The starting design was a nanobody for which the model found no convincing way to sit on its target, a secretin/TonB short N-terminal domain-containing protein from Pseudomonas dryadis. Nothing here was measured: the structures and the binding outcomes are all predictions.

Target sequence: MGLAVVLACCCWPALRAQPATASAAVYSFDIPPQPLSSALEQFARQSRREILFTPSLVAGKRSPGVAGTLSAAQALDALLKGCGIVWSTTSADIILLHEQPPPPAPVRARGGGVDGT

Starting nanobody: QVQLVESGGGSVQAGGSLRLSCAASGSIFSIRAVGWFRQAPGKEREGVAALLPRHGITYYANSVKGRFTVSLDNAKNTVYLQMNSLKPEDTALYYCAARTRRGLGILSPENFDYWGQGTQVTVSA

A model of the two together, with the target as the first chain:
Amino acid sequence: MGLAVVLACCCWPALRAQPATASAAVYSFDIPPQPLSSALEQFARQSRREILFTPSLVAGKRSPGVAGTLSAAQALDALLKGCGIVWSTTSADIILLHEQPPPPAPVRARGGGVDGT
Amino acid sequence: QVQLVESGGGSVQAGGSLRLSCAASGSIFSIRAVGWFRQAPGKEREGVAALLPRHGITYYANSVKGRFTVSLDNAKNTVYLQMNSLKPEDTALYYCAARTRRGLGILSPENFDYWGQGTQVTVSA
Repeated sequence: MGLAVVLACCCWPALRAQPATASAAVYSFDIPPQPLSSALEQFARQSRREILFTPSLVAGKRSPGVAGTLSAAQALDALLKGCGIVWSTTSADIILLHEQPPPPAPVRARGGGVDGT
Repeated sequence: QVQLVESGGGSVQAGGSLRLSCAASGSIFSIRAVGWFRQAPGKEREGVAALLPRHGITYYANSVKGRFTVSLDNAKNTVYLQMNSLKPEDTALYYCAARTRRGLGILSPENFDYWGQGTQVTVSA
């Protein structure tokens, strides 16, 4: 009866990748590749979120889209891929979009942001 | 129904400061965001700054970040735009706007359903 050996302790890897508890909900997304502004409108509607951004931040950019049952965070990451935009959320569960900060000023004639640390 | 009245515009030399005021009245508890917008001659209206009164969250256009500050006086139902280090390119007609609906963008004029009359800001070189 006391075979409650350590195997149960080693079998809880589900605690390793703890989901973001700010929004455990998943949503059904169906957003094809399109201009980013219209993609964000569809994302906000499908996730029922408030998203704060300027028109100039998204102008001229295209989203690769996103489809599937995902958390809002997962869907937004996919939607913004390749757009040079980062996001954050507040305690009020509002999503703020920002321009991806430029890499640190080029280190003399390097020309690009690199992990030269 | 929300009414917005701007004030505080005027002329100033480059490097100077101005503070705009936006007095809100009517159904002010329905306001989800207050935004400041500006329109220079021959240009489209652009968003400058915003405040979410319930959350105290502020957002700024990159062109004004670090120079402009938006704040709220709850006792007067007034939102301020403090404009420091003004440049000639800041010359524009400045509008206060309120959003009472769920919004998709913070500085997108189409998401704001109430507008003030505008106040002129002129920055000379």

Residues are numbered sequentially along each chain, not by an antibody scheme. Every swap was made in the nanobody, and each candidate was compared with the parent sequence, the best design up to that point.

The first candidate changed leucine 104 to methionine and glycine 105 to aspartate, in the CDR3 loop, where neither had a reliable contact. The modelled interaction got weaker. There was still no settled pose to suggest why.

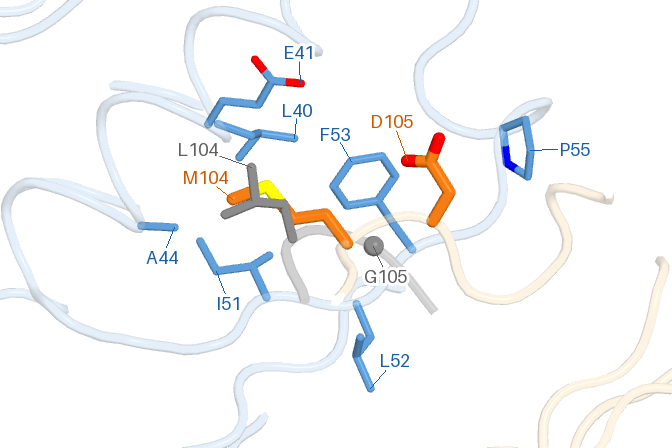
Leucine 104 to methionine and glycine 105 to aspartate near target Leu40, Ile51 and Phe53, with old side chains gray, new ones orange and target residues blue. Here and below, any dashes link polar atoms that lie close in one sampled model; the text follows the consensus of the predictions, so the two can differ.

The same unanchored positions then went from leucine 104 to phenylalanine and glycine 105 to leucine. This candidate was far more likely to bind, by the model, and became the parent sequence. Phe104 nestled against the target's Leu40, Glu41, Ala44 and Phe53, while Leu105 lay on target Leu52 and formed a backbone hydrogen bond with target Ile51. The pair probably anchored the loop by covering a greasy patch beside an exposed strand edge, though the credit could not be divided.

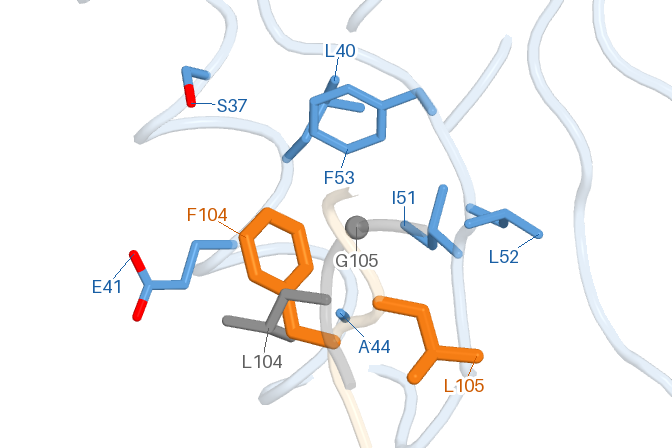
Leucine 104 to phenylalanine and glycine 105 to leucine, with target Leu40, Glu41, Ala44, Ile51, Leu52 and Phe53.

Next came leucine 105 to isoleucine and leucine 107 to glycine. Besides Leu105's contacts, the parent sequence had Leu107 resting on target Thr54 and bonded, backbone to backbone, with target Phe53. The modelled interaction became much weaker. The pose shifted, the backbone bonds at both positions vanished, and Phe104 left target Leu40 and Phe53. Glycine's flexibility or isoleucine's branching close to the backbone may have unsettled the strand pairing.

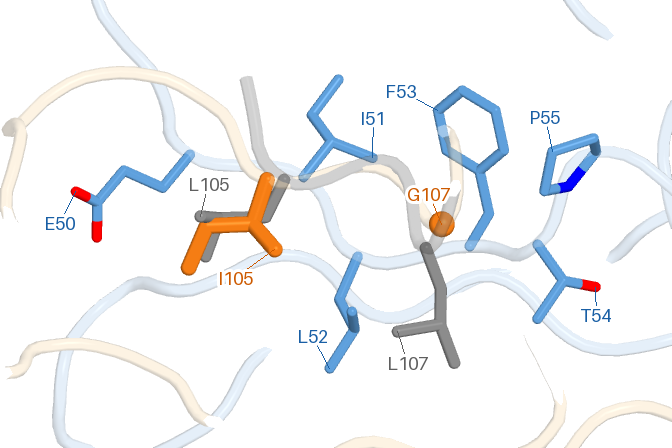
Leucine 105 to isoleucine and leucine 107 to glycine along target residues Glu50 to Pro55.

Another candidate paired histidine 55 to glutamine, in CDR2, with leucine 107 to phenylalanine. His55 had touched target Ala92 and Ile94, and Leu107 target Phe53 and Thr54. The combination was predicted to be very harmful. Both new residues kept the old partners, so the contacts did not explain the drop.

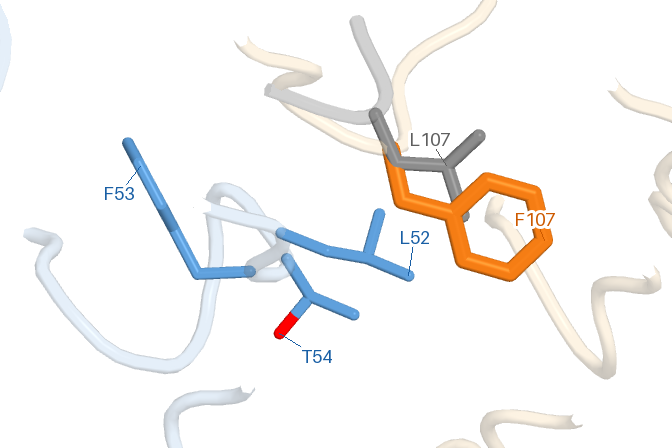
Leucine 107 to phenylalanine beside target Leu52, Phe53 and Thr54.

Arginine 32 to methionine was tried with histidine 55 to tryptophan. Arg32, in CDR1, had formed a salt bridge with target Glu50, while His55 leaned on target Ala92 and Ile94. By the model, binding became less likely. Trp55 kept those neighbors and the nanobody's Asn62 reached target Glu99, but Met32 held nothing steadily. Depriving Glu50 of a polar partner was a plausible cost.

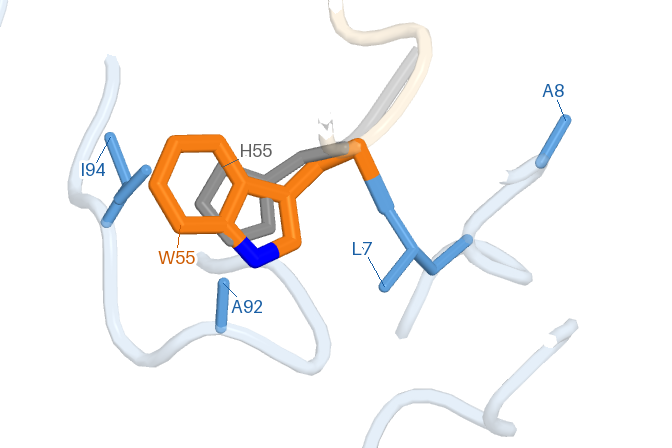
Histidine 55 to tryptophan near target Ala92 and Ile94, with the old binder laid onto the new pose.

Serine 108 to proline altered a CDR3 residue that sat against target Pro55. On its own, this swap made the modelled interaction much weaker. Pro108 had no lasting contact, and the pose moved, taking Phe104 from target Leu40, Glu41 and Phe53 toward Arg48. Proline's rigid ring may have bent the loop out of register.

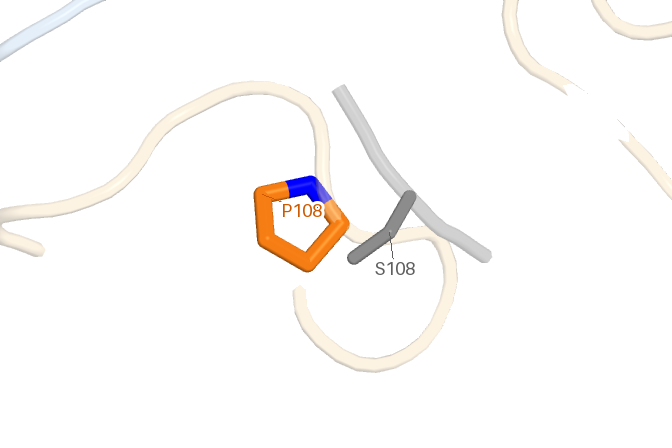
Serine 108 to proline, with the old binder laid onto the new pose and no target residue close enough to draw.

Tyrosine 59 to aspartate came together with leucine 107 to lysine. Tyr59, in CDR2, had spread over target Leu52, Phe53, Thr54 and His98 and hydrogen-bonded to the backbone of target Leu97; Leu107 adjoined it on target Thr54. The candidate was far less likely to bind in the model. No dependable pose remained, perhaps because charges were costly to bury on this largely nonpolar surface.

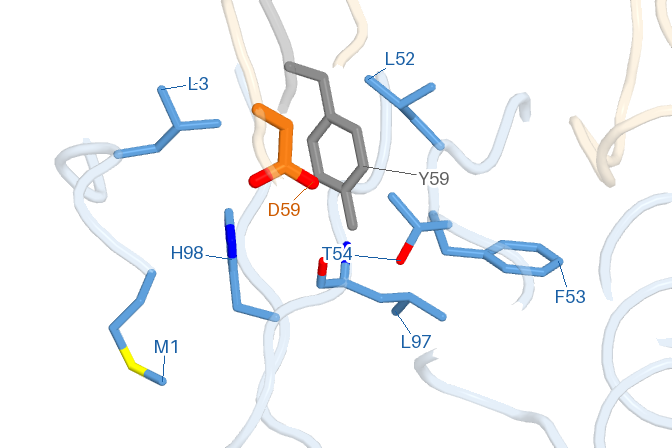
Tyrosine 59 to aspartate among target Leu52, Phe53, Thr54, Leu97 and His98.

The nanobody's own Leu52 touched target Ile94, and its Ser108 touched target Pro55. Changing leucine 52 to tryptophan and serine 108 to phenylalanine was predicted to do severe harm. The model could no longer place the nanobody with confidence. Crowding was possible, but neither ring could be singled out.

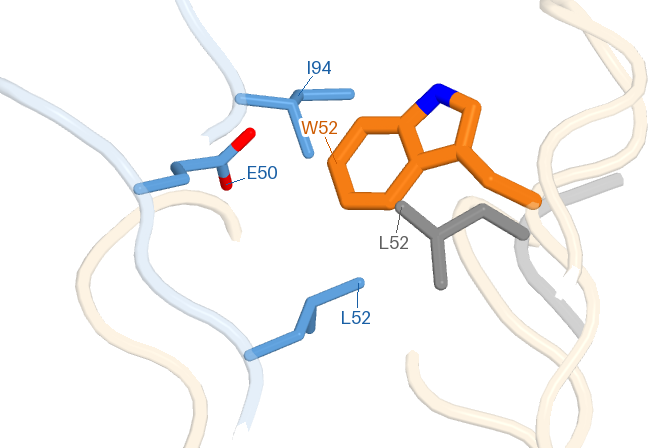
Leucine 52 to tryptophan near target Glu50, Leu52 and Ile94.

Leucine 107 to isoleucine and serine 108 to tryptophan changed the stretch lying along target Phe53, Thr54 and Pro55. The modelled interaction weakened. Ile107 kept the backbone bond and added target Leu52, and Trp108 still met Pro55, so a large residue could fit at 108. The nanobody's Ile57 lost target Leu96, however, hinting at a cost elsewhere in the interface.

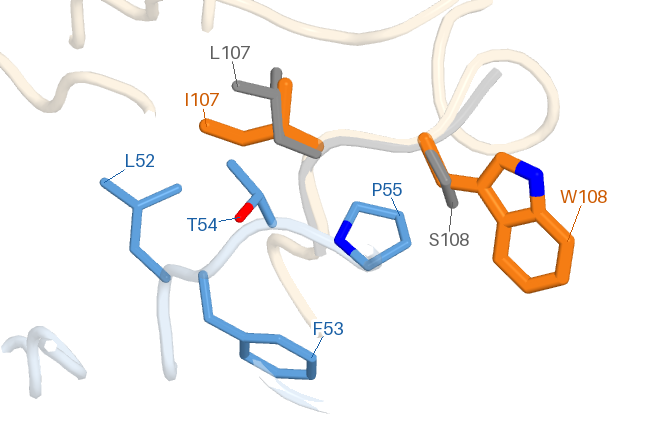
Leucine 107 to isoleucine and serine 108 to tryptophan beside target Leu52, Phe53, Thr54 and Pro55.

Leucine 107 to arginine was a lone swap at the residue contacting target Phe53 and Thr54. Predicted binding fell sharply. As in the candidate carrying lysine there, the pose dissolved, suggesting that a long, positive side chain was poorly suited to this spot.

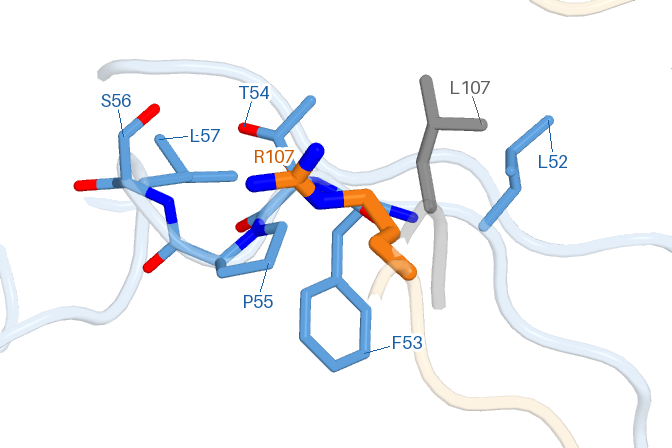
Leucine 107 to arginine near target Leu52, Phe53, Thr54 and Pro55, with the variant laid onto the earlier design's pose.

Tyrosine 59 to serine was combined with serine 108 to phenylalanine, replacing the ring between target Leu52 and His98 and the small neighbor of target Pro55. The model judged this candidate much less likely to bind. It found no stable placement. Serine could cover little of tyrosine's footprint, although Phe108 may have contributed too.

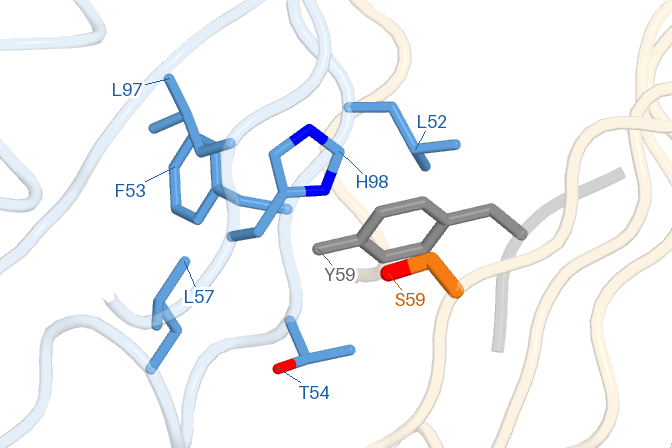
Tyrosine 59 to serine, with target Leu52, Phe53, Thr54, Leu97 and His98.

Tyrosine 59 to isoleucine changed only that broad contact with its bond to target Leu97. The swap was predicted to be harmful. The pose survived, but Ile59 reached only target Leu52, and the nanobody's Ile57 slipped off target Leu96. Hydrophobicity apparently could not replace the ring's reach and its hydroxyl.

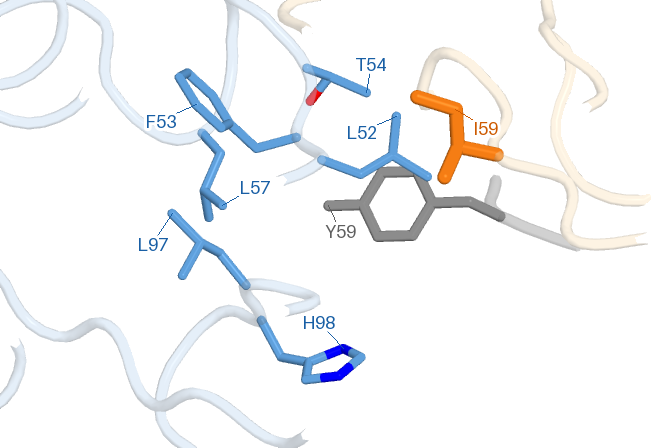
Tyrosine 59 to isoleucine, with target Leu52, Phe53, Thr54, Leu97 and His98.

In CDR1, a candidate changed isoleucine 31 to leucine and arginine 32 to tyrosine. Ile31 had no regular partner, while Arg32 held the salt bridge to target Glu50. The modelled interaction got stronger, and both swaps entered the parent sequence. Leu31 stayed clear of the target, but Tyr32 both lay against Glu50 and hydrogen-bonded to it. The nanobody's Arg102 took over the salt bridge and its Asn62 met target Glu99, though Gly103 lost its backbone bond to Glu50. Tyrosine probably helped by adding packing while keeping the glutamate satisfied.

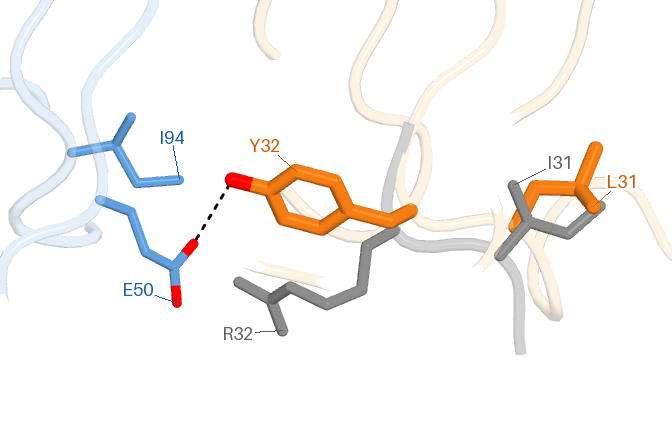
Isoleucine 31 to leucine and arginine 32 to tyrosine, with target Glu50 and Ile94.

Alanine 33 to leucine altered the adjacent CDR1 residue, which made no steady contact with the target. It was predicted to be helpful and was carried forward. Leu33 did not engage the target either, but Gly103 regained its bond to Glu50, while the nanobody's Leu52, His55 and Ile57 let go of target Ile94. The benefit was presumably indirect, perhaps through packing between the loops.

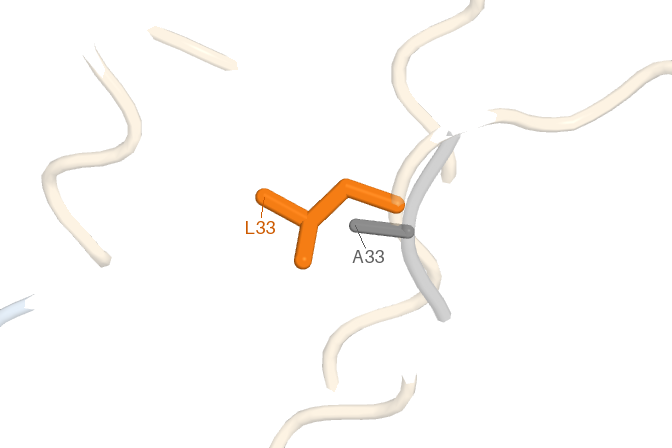
Alanine 33 to leucine, with no target residue near enough to draw.

Tyrosine 59 to leucine was then paired with leucine 105 to phenylalanine. Tyr59 now contacted target Leu52, Phe53, Leu96, Leu97 and His98, and Leu105 target Glu50, Ile51 and Leu52. A much weaker modelled interaction resulted. Leu59 touched target residues 52 to 54 but missed 96 to 98, and Phe105 lost Glu50. Again, an aliphatic residue seemed unable to span tyrosine's site.

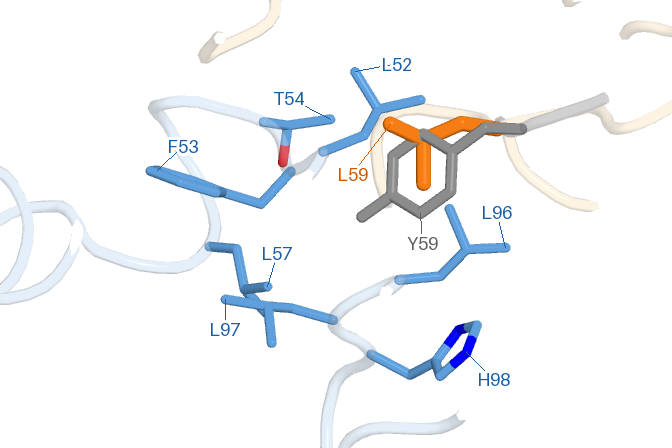
Tyrosine 59 to leucine among target Leu52, Phe53, Thr54, Leu96, Leu97 and His98.

Leucine 105 to phenylalanine was also tried alone, at its seat on target Glu50, Ile51 and Leu52. Binding became less likely, by the model. Phe105 kept all those partners and Phe104 gained target Ala44, leaving no clear explanation in the contacts. The drop was smaller than with Leu59 present, suggesting that swap had added harm.

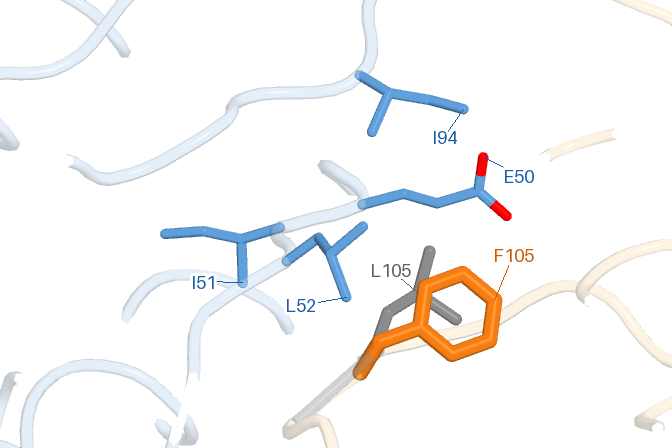
Leucine 105 to phenylalanine beside target Glu50, Ile51, Leu52 and Ile94.

Tyrosine 32 to arginine and phenylalanine 104 to leucine restored two starting residues. Tyr32 had held target Glu50, and Phe104 had covered target Leu40, Glu41, Ile51 and Phe53. Together the swaps were predicted to be harmful. Arg32 re-formed its salt bridge, but Leu104 retained only Glu41 and Phe53, so the smaller side chain probably underfilled the patch.

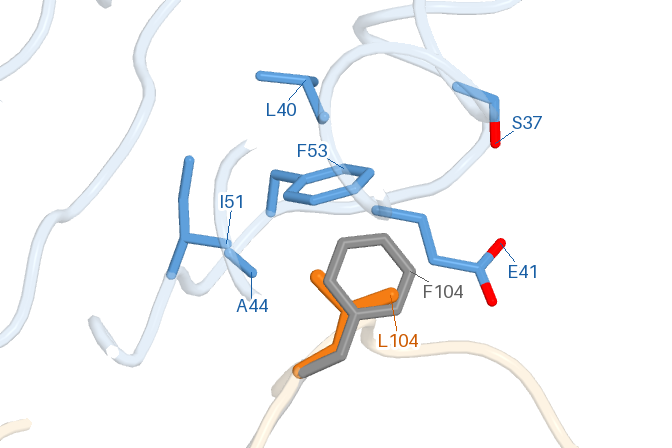
Phenylalanine 104 to leucine, with target Leu40, Glu41, Ala44, Ile51 and Phe53.

Glycine 103 to alanine added a methyl group where the CDR3 backbone hydrogen-bonded to target Glu50. The modelled interaction got weaker. Ala103 only grazed Glu50 and the nanobody's Arg102 stopped packing against it, despite new contacts from Ile57 to target Ile94 and Phe104 to target Ala44. This turn may have needed glycine's backbone freedom.

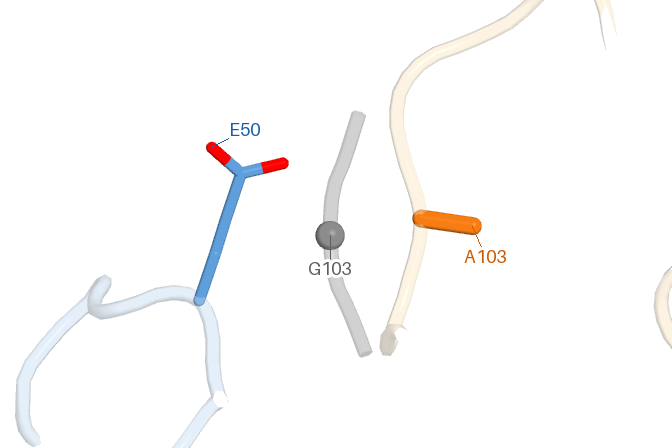
Glycine 103 to alanine next to target Glu50.

The best design overall carried Leu31, Tyr32, Leu33, Phe104 and Leu105. It had a confidently modelled interface and was predicted to be far more likely to bind than the start.

Final nanobody: QVQLVESGGGSVQAGGSLRLSCAASGSIFSLYLVGWFRQAPGKEREGVAALLPRHGITYYANSVKGRFTVSLDNAKNTVYLQMNSLKPEDTALYYCAARTRRGFLILSPENFDYWGQGTQVTVSA

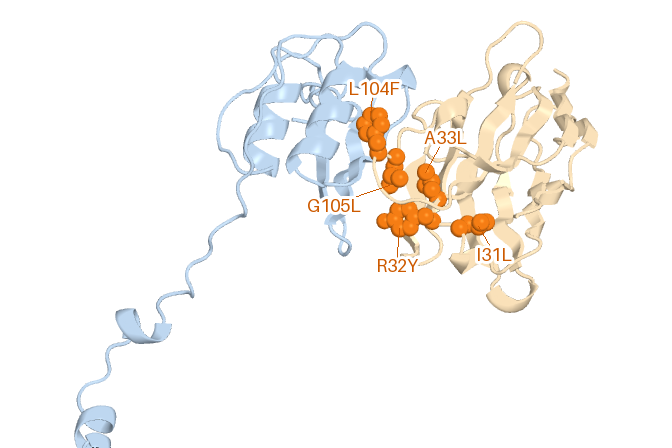
The whole final complex, with the target pale blue, the binder pale orange and side chains that differ from the start as orange spheres.

For this target, the predictions favored a CDR3 running along residues Glu50 to Pro55, with backbone bonds from nanobody positions 105 and 107 to target Ile51 and Phe53. They preferred phenylalanine at 104, on the patch around target Leu40 and Phe53, leucine at 105 and 107, and serine at 108. Target Glu50 was best served by the nanobody's Tyr32, Arg102 and Gly103, with Leu33 apparently helping indirectly. Position 59 called for tyrosine, which bridged target Leu52 and His98 and bonded to Leu97, while the nanobody's His55, Ile57 and Asn62 covered target Ala92, Thr90, Leu96 and Glu99. The model disfavored a positive charge at 107, proline at 108, a methyl at 103, a ring at 105 and smaller residues at 59.